Engineer: The target is an OmpH family outer membrane protein from Flavivirga.

Target sequence: MNLQKTILSLLFFIIASSVTFAQQDVDSQINDLIKKDNVMLTENDKSLKLTEEQTLKLKEAYKKLVLFENDLPRSKKKKKEAYREAMTPILSETMAYKRSLLTSKQLAAYNAYDAR

Starting nanobody, numbered sequentially rather than by an antibody scheme: QVQLQESGGGLVQAGGSLRLSCAASGHSFRTYPMGWFRQAPGKEREFVGAISGREGITSYADSVKDRFTISRDNAKNTVYLEMNNLKPEDTAVYYCAALDFPFIDTSDPDLYDYWGQGTQVTVSS

Analyst: All structures and outcomes here are computed, with binding judged from modelled interfaces rather than measured.

Engineer: The first mutant is I57T, in CDR2. The binder's I57 rests against D32, K35 and K36 on a target helix. What happens?

Analyst: It is a far poorer predicted binder, with no reliable placement on the target, so the starting design stays the current lead. Lysines have long hydrocarbon stems, and a polar hydroxyl may suit them less well than isoleucine does.

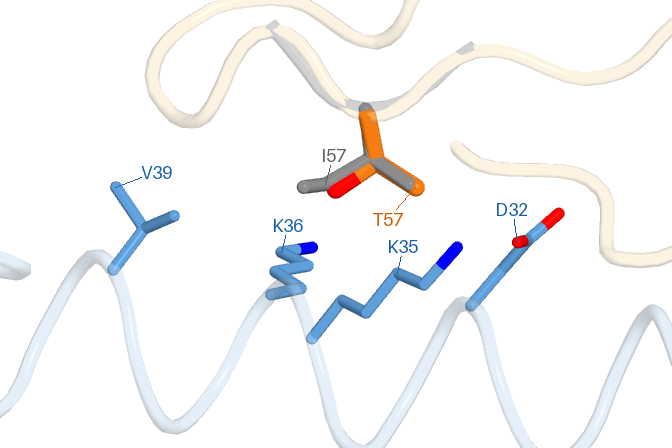
I57T on the earlier pose near target D32, K35, K36 and V39, with the old side chain gray, the new one orange and target residues blue. Each close-up shows one of several predicted models, with close polar atoms joined by dashes; the text counts only contacts that most of the models share.

Engineer: What about R54M, I57R and D110V? R54 in CDR2 lies against target Y113 and hydrogen-bonds to the backbone of Y113 and R116. I57 touches the same helix as before, and D110 in CDR3 forms salt bridges with target R74 and K78.

Analyst: By the score this is far inferior, and no dependable pose emerges. Losing an acid and placing arginine beside lysines could both hurt, but the effects cannot be separated.

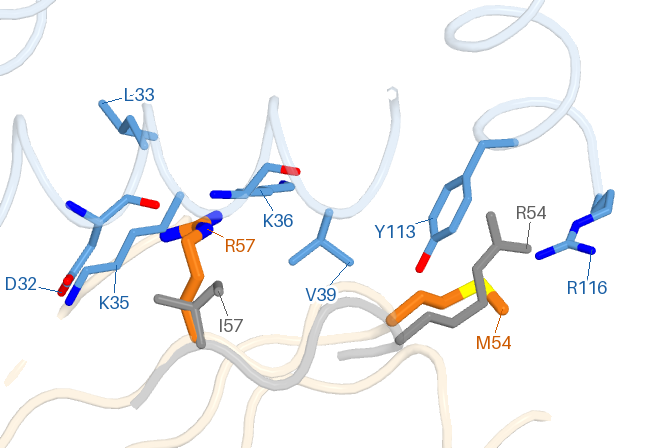
R54M and I57R on the earlier pose, near target D32, K35, K36, Y113 and R116.

Engineer: Take F101H, F103R and I104V, in CDR3. F101 touches target K80, Y83 and R84, and F103 touches Y83. I104 contacts L65 and E69, with a backbone hydrogen bond to E69.

Analyst: This is a better predicted binder and becomes the current lead. H101 keeps K80 and Y83, while R103 keeps Y83 and hydrogen-bonds to the target's K77 backbone. V104 retains the old contacts and adds Q29 and V66. Binder D113 loses its salt bridge to K80. The loop may fit more closely, though no single substitution can take the credit.

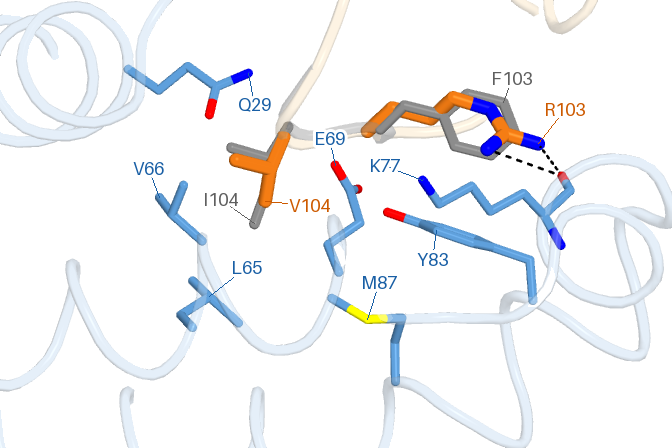
I104V and F103R among target Q29, L65, V66, E69, K77 and Y83.

Engineer: And R54K, D100G and S107G? R54 meets target Y113 and R116, D100 pairs with target K80, and S107 has no steady partner.

Analyst: That mutant is inferior by the score. K54 still holds Y113 and the nearby backbone, but G100 only grazes K80, and G107 brushes target A22 to Q24. The lost salt bridge or a floppier CDR3 might outweigh new hydrogen bonds from binder S59 and T106 to Q24.

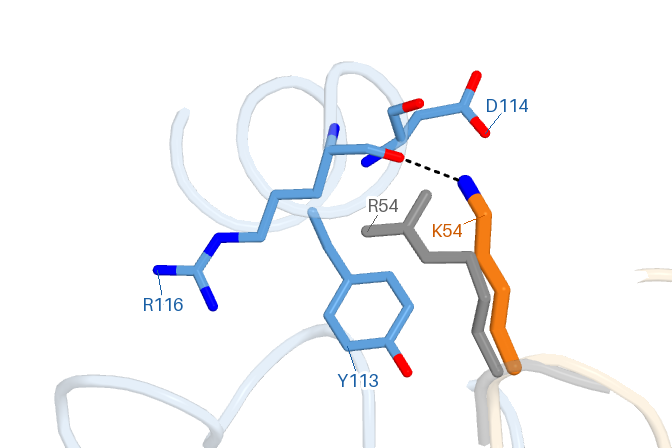
R54K beside target Y113, D114 and R116.

Engineer: What does S52A do? This CDR2 serine only skims target K36.

Analyst: It gives a poorer predicted binder. A52 has no lasting target contact, and the distant salt bridge from binder D100 to K80 disappears. The hydroxyl may help shape CDR2, but the local contacts do not explain the result.

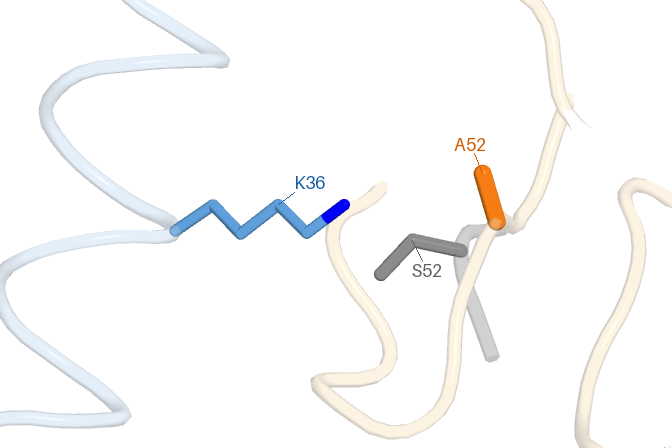
S52A next to target K36.

Engineer: Consider I57R, H101P and R103Y. I57 sits on target D32, K35 and K36, H101 on K80 and Y83, and R103 on Y83 and the K77 backbone.

Analyst: The score puts it far below the current lead, and its pose is unresolved. Arginine again faces lysines, and proline could distort CDR3, though neither is tested alone.

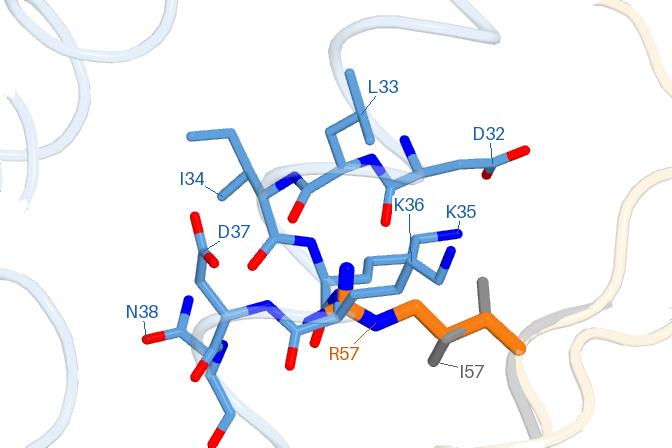
I57R on the earlier pose, along the target stretch from D32 to N38.

Engineer: How about I57V, at that same contact with target D32, K35 and K36?

Analyst: It is superior by the score, so the current lead now carries V57. The contacts are unchanged. Valine is nearly the shape of threonine, with a methyl in place of the hydroxyl, which suggests this site favors a compact, nonpolar side chain.

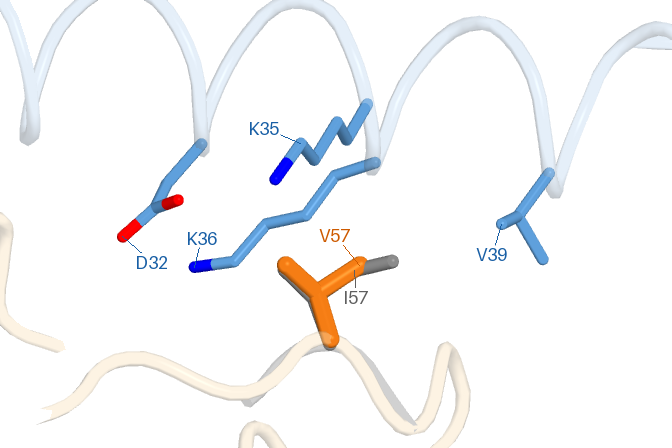
I57V against target D32, K35, K36 and V39.

Engineer: Next come T58S, R103S and S107A. T58 grazes target D32, R103 holds K77 and Y83, and S107 now hydrogen-bonds to the target's Q24 backbone.

Analyst: The result is a much poorer predicted binder. S58 still grazes D32, but S103 and A107 make only faint contacts, and binder L111 comes off K78. Serine is probably too short to cover Y83, although the lost Q24 bond may also matter.

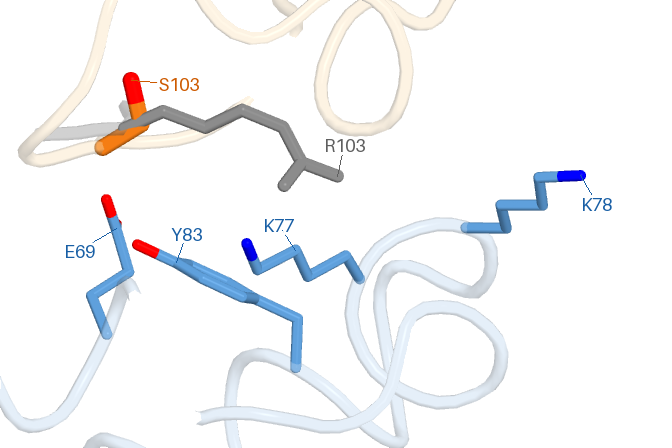
R103S with target E69, K77, K78 and Y83.

Engineer: What of R30Y, R103G and D108L? R30 in CDR1 has no steady contact, R103 meets target K77 and Y83, and D108 pairs with target R74.

Analyst: They leave the design far inferior by the score. Y30 stays unengaged, G103 hardly reaches Y83, and L108 leans on K77 instead of pairing with R74. Stripping both packing and charge from CDR3 is the likely cost.

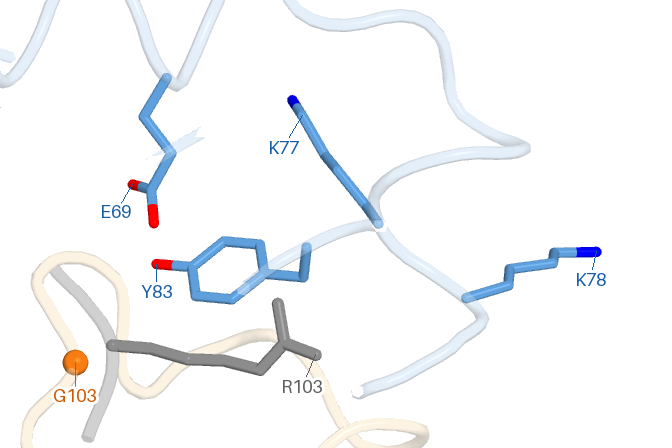
R103G near target E69, K77, K78 and Y83.

Engineer: And S59A alone? This CDR2 serine lightly touches target Q24 and D32.

Analyst: It is a poorer predicted binder. A59 brushes only D32. A hydroxyl may suit these polar neighbors, but such faint contacts offer little explanation.

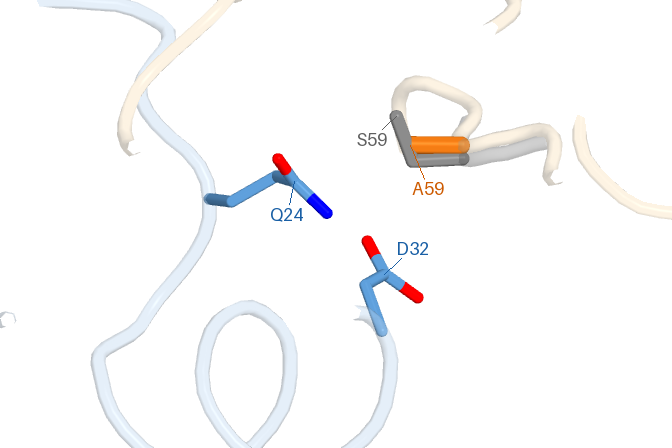
S59A beside target Q24 and D32.

Engineer: Suppose we take S52T, R103I and V104E. S52 skims target K36, R103 contacts K77 and Y83, and V104 nestles against L65, V66 and E69.

Analyst: That is far inferior by the score, with no trustworthy pose. Glutamate at 104 would face hydrophobic residues and the like charge of E69, making it a plausible but unproven cause.

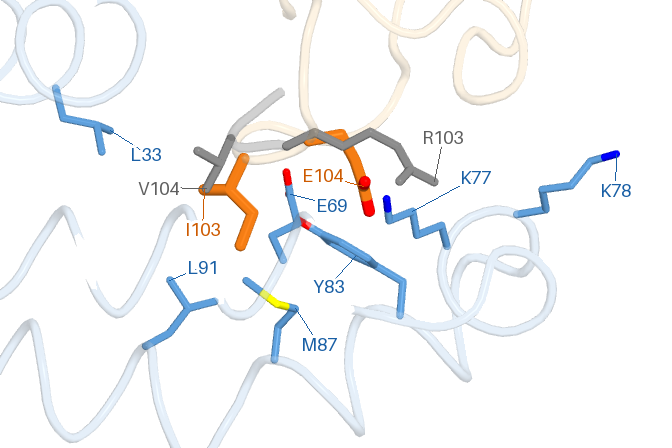
V104E and R103I on the earlier pose, near target E69, K77, Y83 and M87.

Engineer: How do V57Y, D100E and L111F fare? V57 lies on target D32, K35 and K36, D100 pairs with K80, and L111 in CDR3 rests on K77 and K78.

Analyst: Together they make a much poorer predicted binder. Y57 trades D32 for V39, E100 loses K80, and F111 leaves K78 while reaching E69 and Y83. Binder R54 and H101 lose their packing on Y113 and Y83, respectively, so the added bulk may displace both loops.

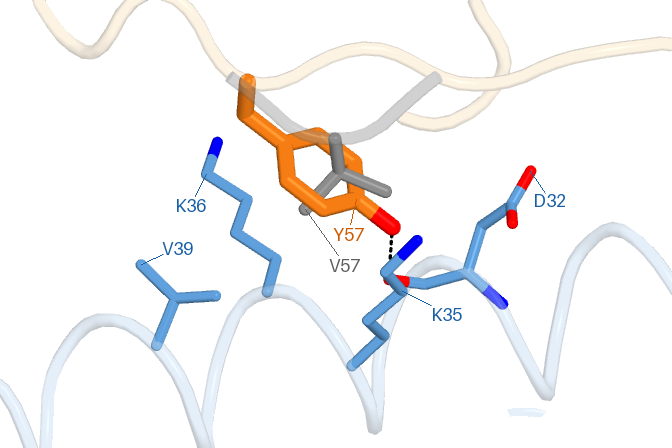
V57Y against target D32, K35, K36 and V39.

Engineer: What about S107R, replacing the serine that bonds to the target's Q24 backbone?

Analyst: By the score it is inferior. R107 gains a salt bridge with target D25, but binder H101 slips off Y83 and binder D105 sits close to the like charge of E69. The new pair may pull CDR3 from a better position.

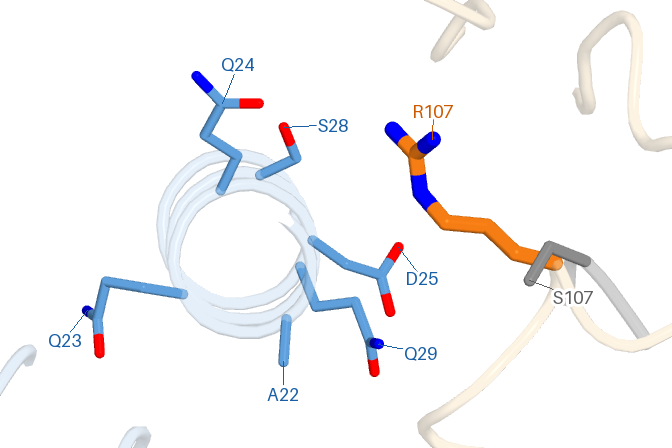
S107R near target Q24, D25, S28 and Q29.

Engineer: Now R103G, D108V and L111F. R103 touches target K77 and Y83, D108 pairs with R74, and L111 covers K77 and K78.

Analyst: This is a far poorer predicted binder, and its placement is uncertain. All these substitutions alter how CDR3 meets the target's basic patch, so the damage may be shared.

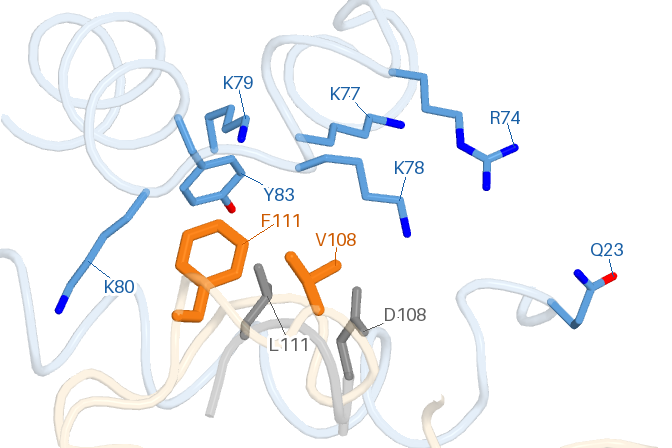
L111F and D108V with target R74, K77, K78, K80 and Y83.

Engineer: And R54T, D105E and L111F? R54 holds target Y113 and R116, D105 bonds through its backbone to E69, and L111 lies on K77 and K78.

Analyst: The mutant is far inferior by the score, and the pose moves. T54 keeps only its backbone bond to Y113. E105 adds a hydrogen bond to Q29, and F111 retains both lysines. Losing arginine's reach is a reasonable suspect, though it is not isolated.

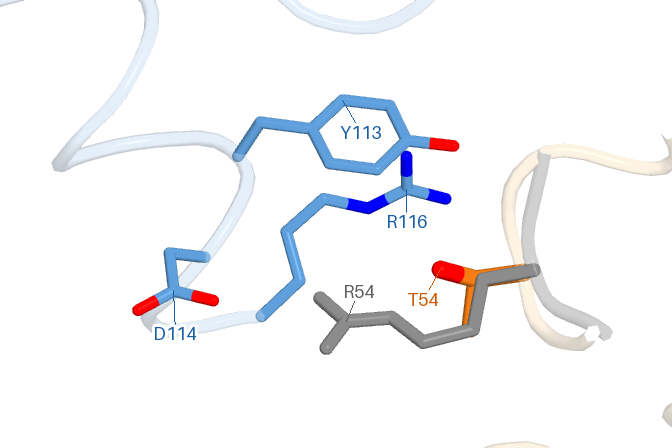
R54T beside target Y113, D114 and R116.

Engineer: What does S59L do to the serine's light contact with target Q24 and D32?

Analyst: It yields a poorer predicted binder. L59 grazes target S28 and D32, and binder V57 loses D32. Since alanine also falls short, the position may prefer a small polar residue.

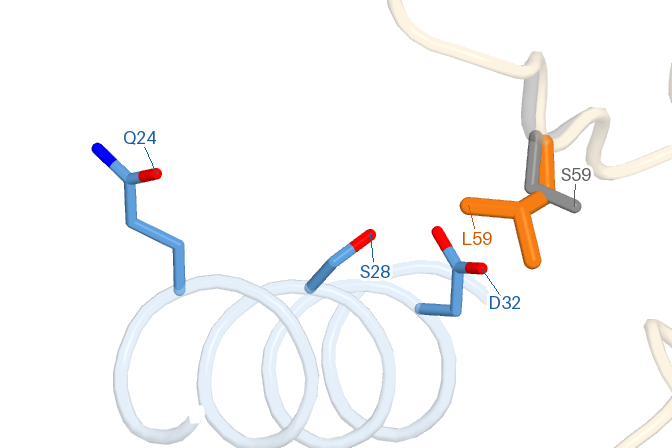
S59L near target Q24, S28 and D32.

Engineer: Consider L111D, where the leucine rests on target K77 and K78.

Analyst: It is inferior by the score. D111 pairs with target R74, but binder D110 loses that same partner, and binder D100 loses K80. The new acid seems to compete with its neighbor while giving up packing on the lysine stems.

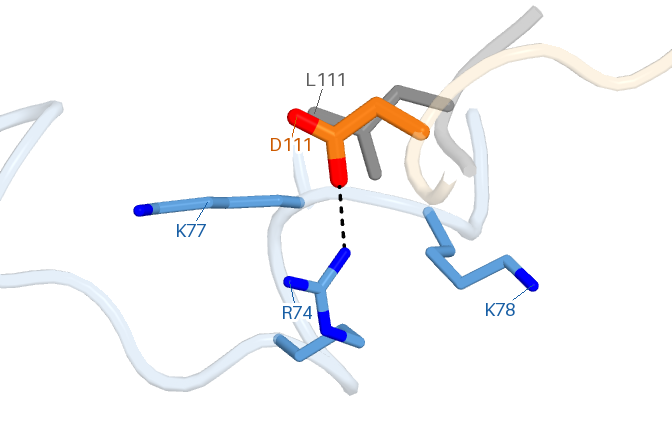
L111D among target R74, K77 and K78.

Engineer: What about P102M, R103L and V104I? P102 grazes target Y83, R103 holds Y83 and the K77 backbone, and V104 touches L65, V66 and E69.

Analyst: This is a better predicted binder and becomes the current lead. M102 still only grazes Y83, L103 lies against K77 and Y83, and I104 keeps L65 and E69. H101 takes over the bond to the K77 backbone, while D100 loses K80. Leucine may supply packing without bringing positive charge to a basic patch, but the credit belongs to the set.

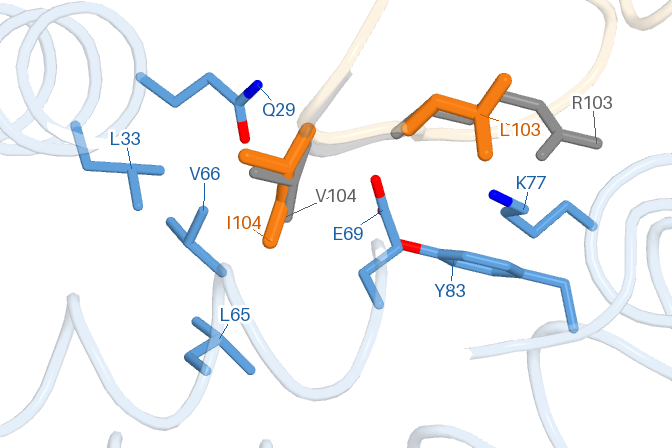
V104I and R103L with target L65, V66, E69, K77 and Y83.

Engineer: Which design is best overall?

Analyst: That one, a far better predicted binder than the start, with a confidently modelled interface. It carries I57V, F101H, P102M and F103L, with position 104 back at isoleucine.

Final sequence: QVQLQESGGGLVQAGGSLRLSCAASGHSFRTYPMGWFRQAPGKEREFVGAISGREGVTSYADSVKDRFTISRDNAKNTVYLEMNNLKPEDTAVYYCAALDHMLIDTSDPDLYDYWGQGTQVTVSS

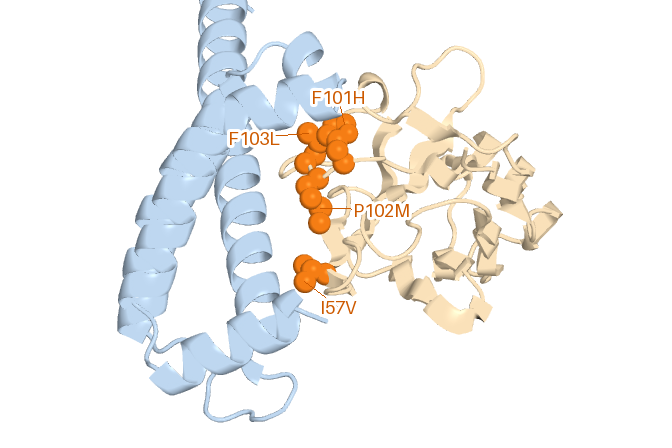
The final complex, with the target pale blue, the binder pale orange and side chains that differ from the start as orange spheres.

Engineer: So what does this target want from a binder?

Analyst: In CDR2, the predictions favor a compact nonpolar residue at 57 against target D32, K35 and K36, with valine the best tried. They also favor keeping S52 and S59, along with R54 reaching target Y113 and R116.

In CDR3, they favor H101 and a substantial side chain at 103 on target Y83, and an aliphatic residue at 104 against L65 and E69, though that evidence comes from combined substitutions. The target's basic patch of R74, K77 and K78 is met by binder acids at 108, 110 and 113, with L111 covering the hydrocarbon stems.

The predictions disfavor threonine at 57, arginine at 107 and aspartate at 111, so a new salt bridge is no guarantee of a gain. Less certainly, they argue against bulky residues at 57, tiny ones at 103, an acid at 104, phenylalanine at 111 and removing the acids that face R74.